Changing a nanobody against a bacterial TIM barrel protein

An exposed strand beside a helix poses a mixed chemical problem: backbone groups need hydrogen-bond partners, nonpolar surfaces need cover, and charged side chains need polar company or water. Here a nanobody faces such a site on a bacterial xylose isomerase-like TIM barrel domain-containing protein.

Target: MGIKCDPANLHHAGWDYIEFLWRHGGRITHMHIKEHLYHAGALIAQPAAGMGSIHWGQVFCFLHEHCYQGYLVIEPHGERWTRDDLRYRGVTLSTRYIEQFLT

Starting nanobody: QVQLVESGGGLVQAGGSLRLSCAASESLRSFYAMGWFRQAPGPEREFVATIRLITGSTYYRNSVKGRFTISRDNAKNTVYLQMNNMKPEDTAVYYCAAQTEMTFNFERYIDYWGQGTQVTVSS

A model of the two together, with the target as the first chain:
Amino acid sequence: MGIKCDPANLHHAGWDYIEFLWRHGGRITHMHIKEHLYHAGALIAQPAAGMGSIHWGQVFCFLHEHCYQGYLVIEPHGERWTRDDLRYRGVTLSTRYIEQFLT
Amino acid sequence: QVQLVESGGGLVQAGGSLRLSCAASESLRSFYAMGWFRQAPGPEREFVATIRLITGSTYYRNSVKGRFTISRDNAKNTVYLQMNNMKPEDTAVYYCAAQTEMTFNFERYIDYWGQGTQVTVSS
Repeated sequence: MGIKCDPANLHHAGWDYIEFLWRHGGRITHMHIKEHLYHAGALIAQPAAGMGSIHWGQVFCFLHEHCYQGYLVIEPHGERWTRDDLRYRGVTLSTRYIEQFLT
Repeated sequence: QVQLVESGGGLVQAGGSLRLSCAASESLRSFYAMGWFRQAPGPEREFVATIRLITGSTYYRNSVKGRFTISRDNAKNTVYLQMNNMKPEDTAVYYCAAQTEMTFNFERYIDYWGQGTQVTVSS
């Protein structure tokens, strides 16, 4: 029985995703890598990972501390980043960005 | 369903070279990573090499670094393992493996395995 963690969804719903990972990260089997960009409190884009407001360094800090070995699912979202050229480019950029935290 | 078919195994003398091929039944873009494991008599199946298919990054078991090279040909949906300066301890059945989702560690959560190809290195 796997527990999914999507930091962008948690944050958008008003939850403290860093506290969740800190306290419960050992129970997670699926991390969803989705990016949200906020400006003046509004969600204005869902770009590649690393281009927005989610603190991925802090996320991976706790994944390492909990010895996380599970999935890292890249989820393209948003009107612009799900279209032909940006979809593939977005997956590539997200993958390169996230791989910096892997060994 | 996805099929991985290895070829290129056989007998080689110590110090020799051999190239293994793994043909996938789907586009390599369907996978996050592909790689090779091997199994000698007795020991567990051990990791040999992997290539992350989106970025091209490669990783190797320490005992094969500098001797083995993993590569891919997207047009042929094929991943290769070039094995140089082979040693008797490289003798094993070599398995192609594929992973559809990014994971923290390639050695976990393999989704597809090939049937294996025997590699024998004689002294």

All structures and outcomes are computed, with predicted complexes judged at their interface, and nothing is measured. Numbering is sequential along each chain. Changed residues always belong to the binder, and the residues they contact belong to the target. Each trial modifies the best design so far, called the template.

Trial 1 makes Y32->N in CDR1, T55->S in CDR2 and R108->K in CDR3. Y32 and T55 hydrogen-bond to target E99, T55 also rests against T95 and R96, and R108 lies on Q69. In terms of predicted binding, the trio is an improvement and becomes the template. S55 keeps the bond to E99, N32 has no stable contact, K108 only grazes Q69, and binder M102 now reaches E99. These mostly thinner contacts do not explain the gain.

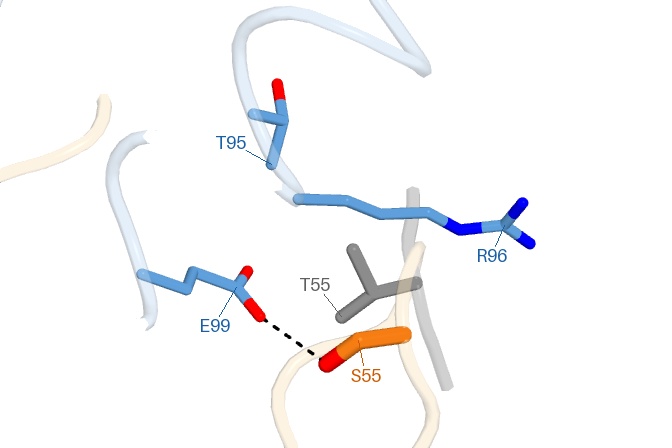
T55->S near target T95, R96 and E99, with the old side chain gray, the new one orange and target residues blue. Here and below, any dashes link polar atoms that lie close in one sampled model; the description keeps to bonds found in a majority of the models.

Trial 2 combines N32->Y with M102->I and T103->F in CDR3. N32 has no lasting contact, T103 touches target Y71, and M102 pairs backbones with L72 while its side chain meets T95, I98 and their neighbors. Once these changes are introduced, the binder is predicted to be far weaker. No reliable pose emerges. A branched isoleucine or a bulky ring may fit poorly where the loop runs along the target strand.

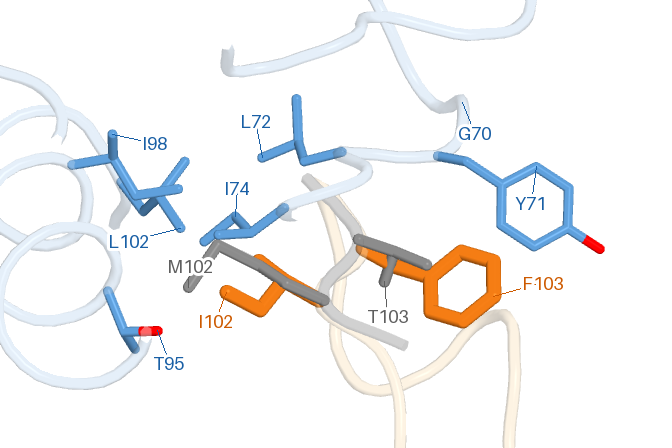
M102->I and T103->F near target Y71, L72, T95 and I98.

Trial 3 tries N32->Y, S55->Y and T103->F, replacing an idle asparagine, a serine bonded to target E99 and a threonine against Y71. For this variant, predicted binding strength shrinks sharply. Its placement is again uncertain, and keeping binder M102 is evidently not enough to rescue it.

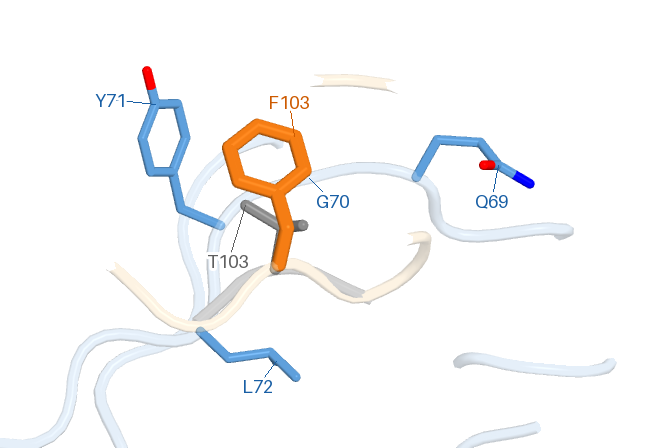
T103->F beside target Q69, G70, Y71 and L72.

Trial 4 makes only S55->Y and T103->F, at the contacts with target E99 and Y71. My guess from the prediction is that the pair greatly weakens binding. The pose is unresolved even without the tyrosine at 32. T103->F is common to three such results, which suggests little room for a ring there, although it is never tested alone.

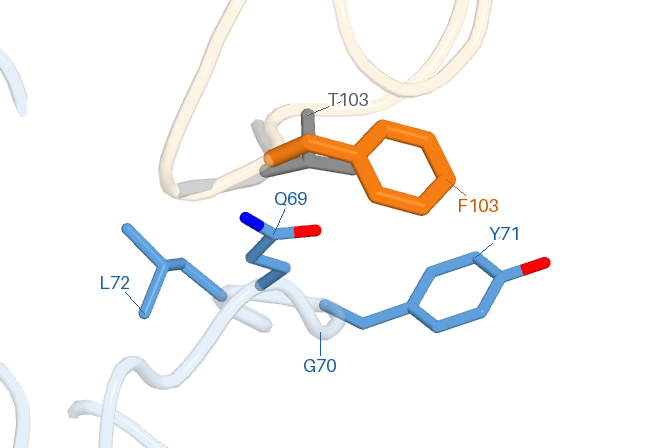
T103->F against the target segment from Q69 to L72.

Trial 5 makes N105->H and Y109->M in CDR3. N105 hydrogen-bonds to target Q69, and Y109 covers G70 and Y71. In terms of predicted binding, this is a step backward. H105 only brushes the target, and M109 keeps Y71 alone. Binder S57 gains a bond to E99, while M102 leaves T95. The lost bond to Q69 and the reduced cover plausibly outweigh the new bond.

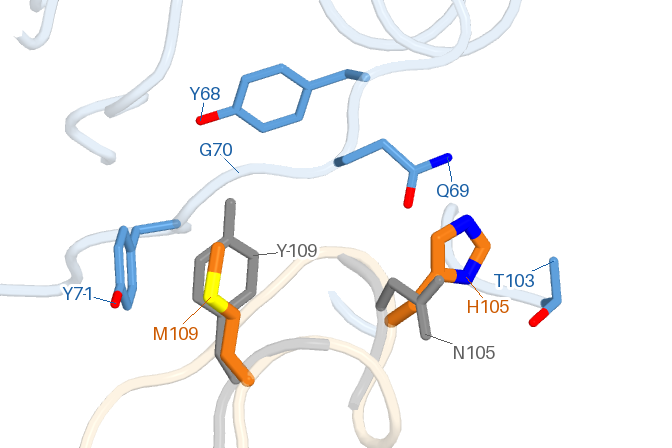
N105->H and Y109->M near target Y68, Q69, G70 and Y71.

Trial 6 makes M102->I and F104->I. M102 pairs backbones with target L72, and its CDR3 neighbor F104 does so with G70 while nestling among F60, H64, Y68, Q69 and L102. Once both isoleucines are introduced, the binder is expected to be much weaker. No dependable pose is found. Isoleucine is nonpolar too, but it may lack the reach of either original side chain.

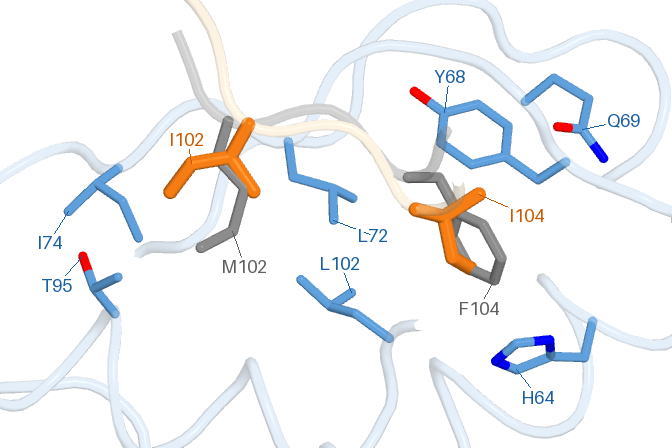
M102->I and F104->I among target H64, Y68, L72, T95 and L102.

Trial 7 pairs I54->L in CDR2 with F104->Y. I54 rests on target T92 and T95, and F104 occupies the patch around F60 and Y68. For this variant, computed binding strength drops steeply. The complex cannot be placed with confidence. Burying a new hydroxyl at 104 could be costly, though the leucine may share the blame.

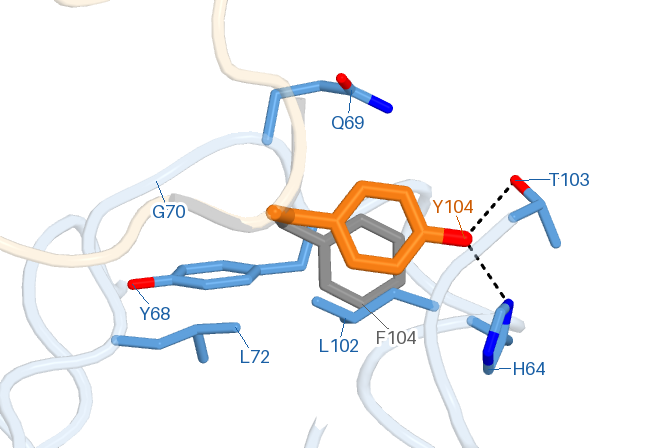
F104->Y near target H64, Y68, L72 and L102.

Trial 8 makes F104->V and K108->S, exchanging the ring in that same patch and a lysine that skims target Q69. Going by the prediction, my guess is that these changes weaken binding. There is no trustworthy pose to inspect. Since K108 touches so little, the missing ring is the likelier cause.

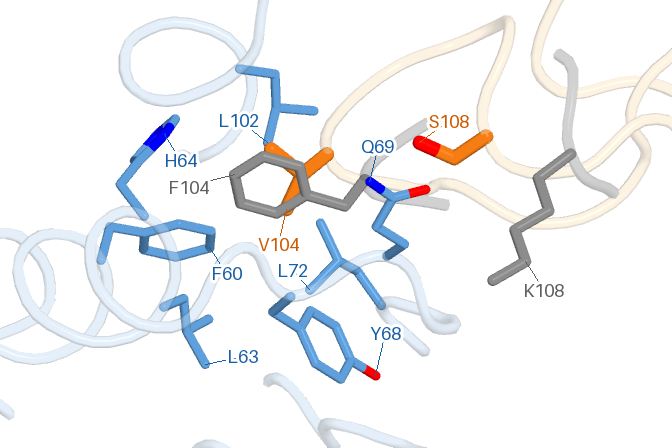
F104->V and K108->S with target F60, H64, Y68 and Q69.

Trial 9 makes I54->F and S57->K in CDR2. I54 sits on target T92 and T95, and S57 is at the fringe of E99. In terms of predicted binding, the pair is neither a clear gain nor a clear loss, so the template stays. F54 extends its contacts to Y88 and V91, while K57 remains marginal to E99. The helix apparently has room for a ring, but the extra contact brings no net benefit here.

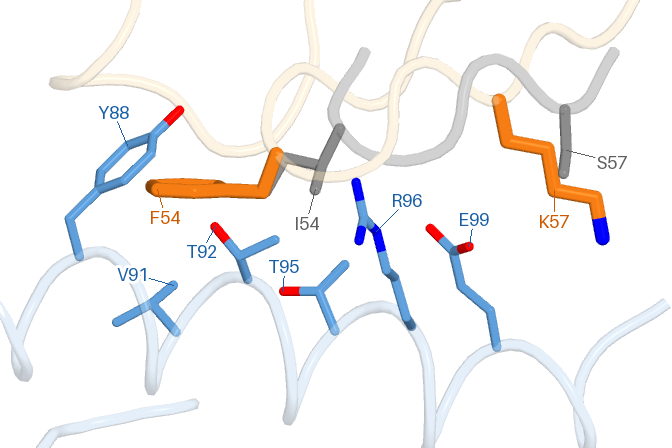
I54->F and S57->K along target Y88, V91, T92, T95 and E99.

Trial 10 makes S55->I and Y59->F, removing two CDR2 hydroxyls. S55 bonds to target E99, and Y59 leans on the target's own T103. Once these changes are introduced, the modelled binder is weaker. I55 lies against R96 and E99 without a hydrogen bond, and F59 nearly loses its contact. Binder R52 gains a salt bridge to E99, yet the carboxylate seems better served by a hydroxyl at 55.

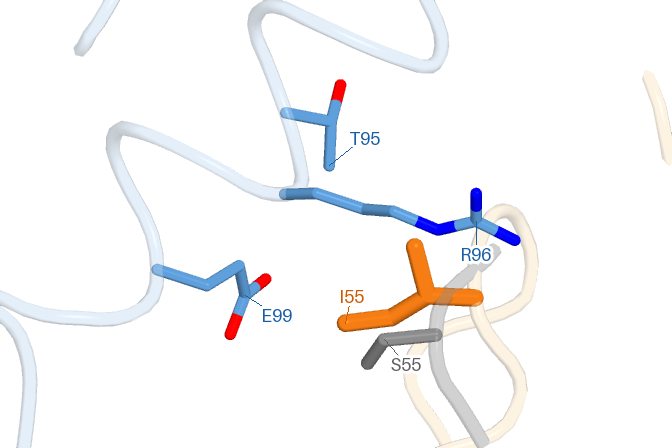
S55->I beside target T95, R96 and E99.

Trial 11 makes R52->Q and I54->Y in CDR2. R52 lies against target E99, and I54 against T92 and T95. For this variant, predicted binding strength grows greatly, and it becomes the template. Q52 touches T95, Y54 covers Y88, V91 and T92, and the pose shifts. Binder S57 and Y59 now join S55 in bonding to E99, and E101 bonds to Y71.

CDR3 also slides along the target strand. M102 pairs with I74 instead of L72, and F104 pairs with L72, its ring settling among I33, I74, T95, I98 and L102. The gain probably comes from this whole rearrangement, and neither change can claim it alone.

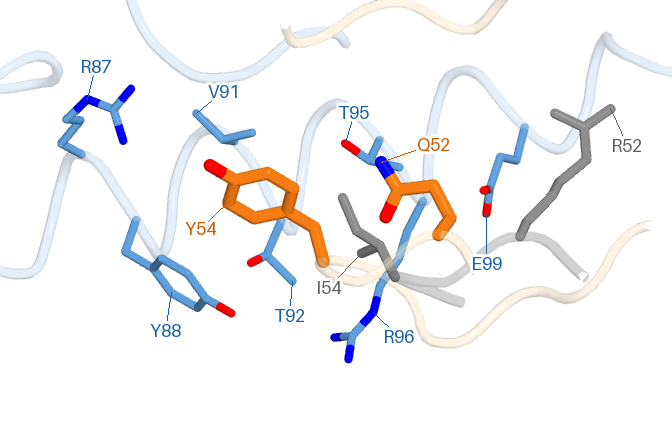
R52->Q and I54->Y along target Y88, V91, T92, T95 and E99.

Trial 12 makes Y54->E, E101->S and Y109->W. Y54 covers target Y88, V91 and T92, while in CDR3 E101 bonds to Y71 and Y109 rests on it. My guess from the model is that this set severely weakens binding. No credible pose results. A carboxylate likely suits the largely nonpolar helix patch poorly, but both contacts with Y71 are altered as well.

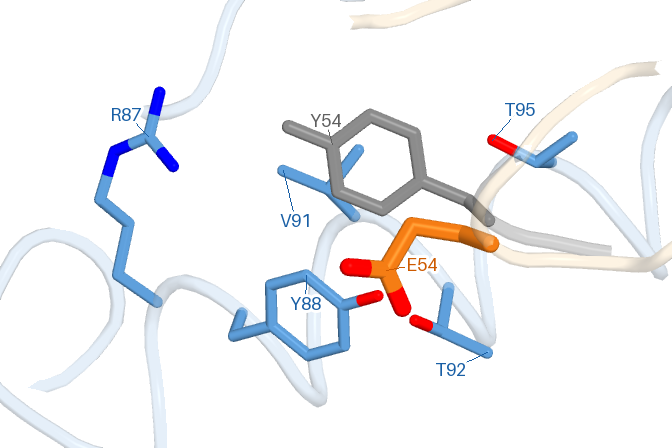
Y54->E near target Y88, V91 and T92, with the variant laid onto the template's pose.

Trial 13 restores two starting residues through Q52->R and S55->T. Q52 touches target T95, and S55 bonds to E99. In terms of predicted binding, this is a step back. R52 forms a salt bridge with E99, and T55 keeps the hydrogen bond while adding T95 and R96. However, the pose shifts, binder M102 returns from I74 to L72, and Y59 and E101 lose their bonds. An attractive local charge pair seems not to repay the loss of the wider arrangement.

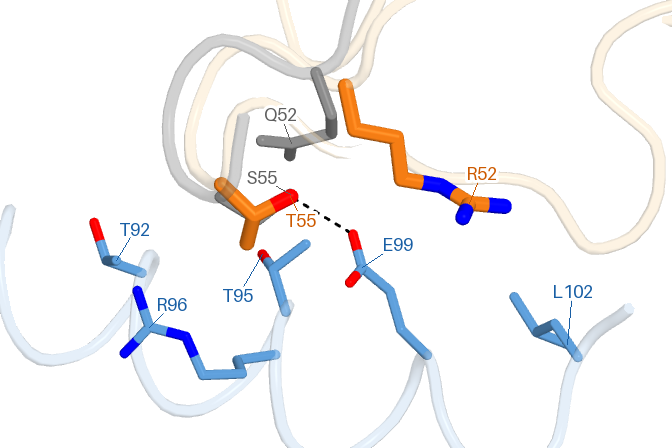
Q52->R and S55->T near target T95, R96 and E99.

Trial 14 makes E101->W and F104->I. E101 bonds to target Y71, and F104 fills the space between strand and helix while pairing backbones with L72. Once these changes are introduced, the binder is predicted to be far weaker. W101 lies on Y71 and V73, and I104 moves to H64, Y68 and L102. Binder M102 slips back to L72, and Y59 lets go of E99. The phenylalanine may be what holds the loop in register.

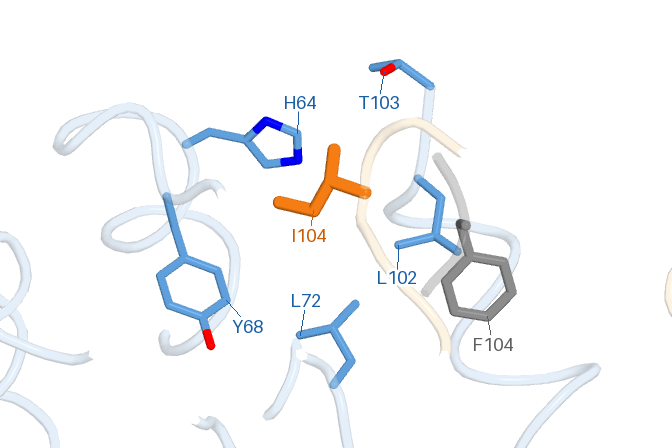
F104->I near target H64, Y68 and L102, with the old binder laid onto the new pose.

Trial 15 makes R29->K in CDR1 with L53->Y and Y59->N in CDR2. R29 rests on target Y88, L53 grazes it, and Y59 bonds to E99. For this variant, expected binding strength falls heavily. The pose is too uncertain to single out a cause, though asparagine may be too short to reach E99.

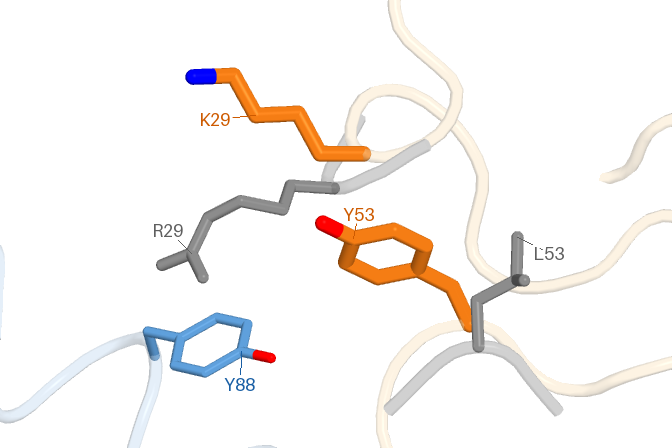
R29->K and L53->Y beside target Y88.

Trial 16 makes L53->A and Y59->S, shortening the residue at the edge of target Y88 and the tyrosine bonded to E99. My guess from the computation is that binding weakens greatly. Neither new residue holds a contact. The pose shifts, binder M102 falls back to L72, and Q52 and E101 lose their partners. A hydroxyl at 59 probably helps only if it can span the distance.

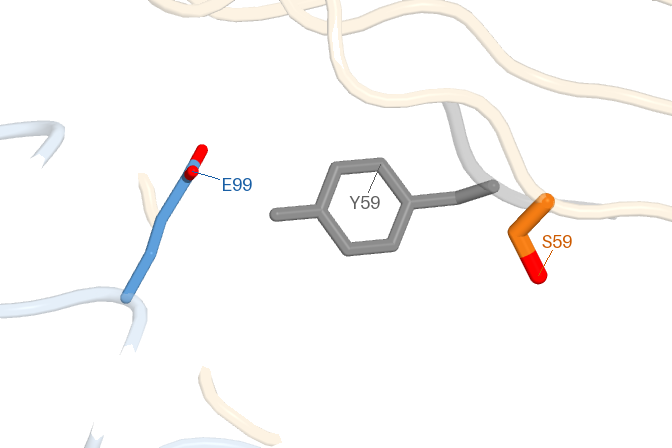
Y59->S and target E99.

Trial 17 makes Y54->V and Y59->W, replacing the tyrosines that cover target Y88, V91 and T92 and bond to E99. In terms of predicted binding, this is a large step backward. No pose is well supported. Valine offers less surface to the helix and tryptophan lacks the hydroxyl, so either could be responsible.

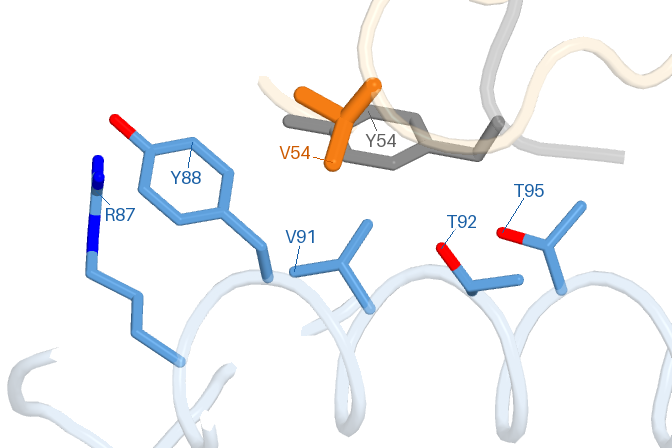
Y54->V near target Y88, V91 and T92.

Trial 18 makes M102->N and Y109->R. M102 pairs backbones with target I74 and touches P76 and V91, while Y109 lies on Y71. Once these changes are introduced, the binder is predicted to be tighter, and it becomes the template. N102 keeps the backbone bond and V91 but gives up P76, and R109 still rests on Y71. In this pose, position 102 seems to need no large nonpolar side chain, though the contacts leave the gain itself unexplained.

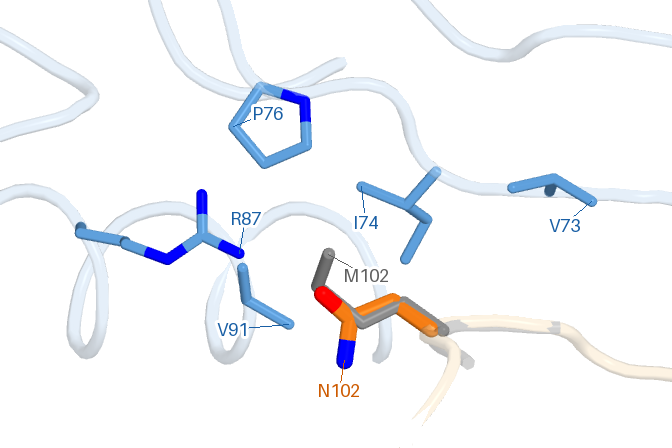
M102->N near target I74, P76 and V91.

Trial 19 makes Y54->K and R109->Y. Y54 covers target Y88, V91 and T92, and R109 touches Y71. For this variant, predicted binding strength shrinks. K54 reaches Y88, V91 and T95, and Y109 keeps Y71. A flexible lysine may cover the helix less well than a ring, but losing the arginine could also matter.

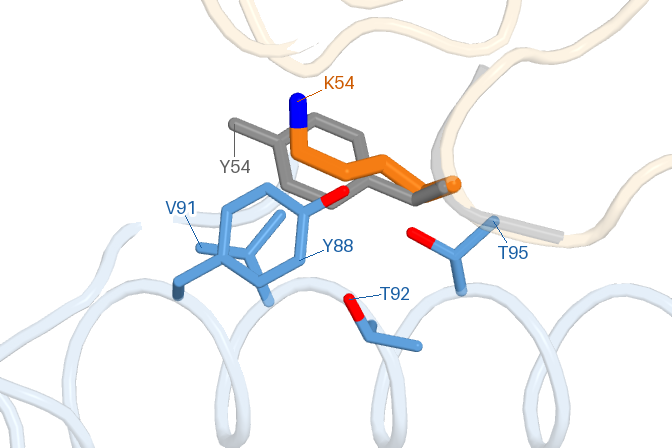
Y54->K along target Y88, V91, T92 and T95.

The best design overall comes from trial 18 and carries Y32->N, R52->Q, I54->Y, T55->S, M102->N, R108->K and Y109->R. It is predicted to bind far better than the start, with a confidently modelled interface.

Final nanobody: QVQLVESGGGLVQAGGSLRLSCAASESLRSFNAMGWFRQAPGPEREFVATIQLYSGSTYYRNSVKGRFTISRDNAKNTVYLQMNNMKPEDTAVYYCAAQTENTFNFEKRIDYWGQGTQVTVSS

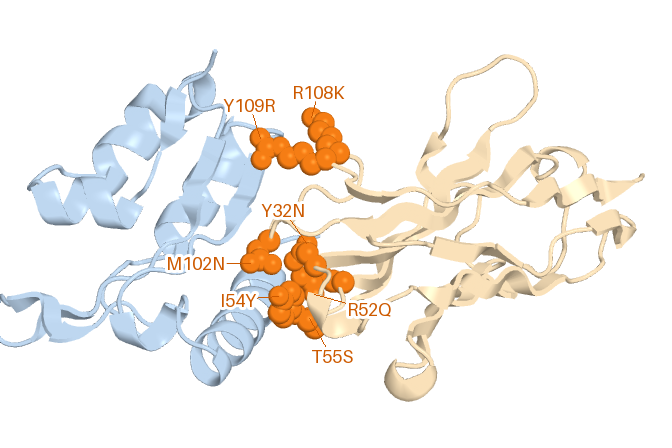
The whole final complex, with the target pale blue, the binder pale orange and side chains that differ from the start as orange spheres.

The predictions favor a CDR3 that pairs with the target strand, with binder N102 bonded to the backbone of I74, T103 and F104 to that of L72, and N105 to those of G70 and L72. They favor phenylalanine at 104 between strand and helix, small polar neighbors around it, and arginine at 109 on target Y71. Along the helix, they favor binder Y54 over Y88, V91 and T92, Q52 beside T95, and neutral hydroxyls at 55, 57 and 59 around E99.

They disfavor variants that replace F104 or Y59, put a ring at 103, lose the small hydroxyl side chain at 55, or place a charge at 54 or arginine back at 52. Because the changes always come in groups, these preferences are inferences, and the strongest is to preserve the pose that makes the strand pairing and the helix contacts possible together.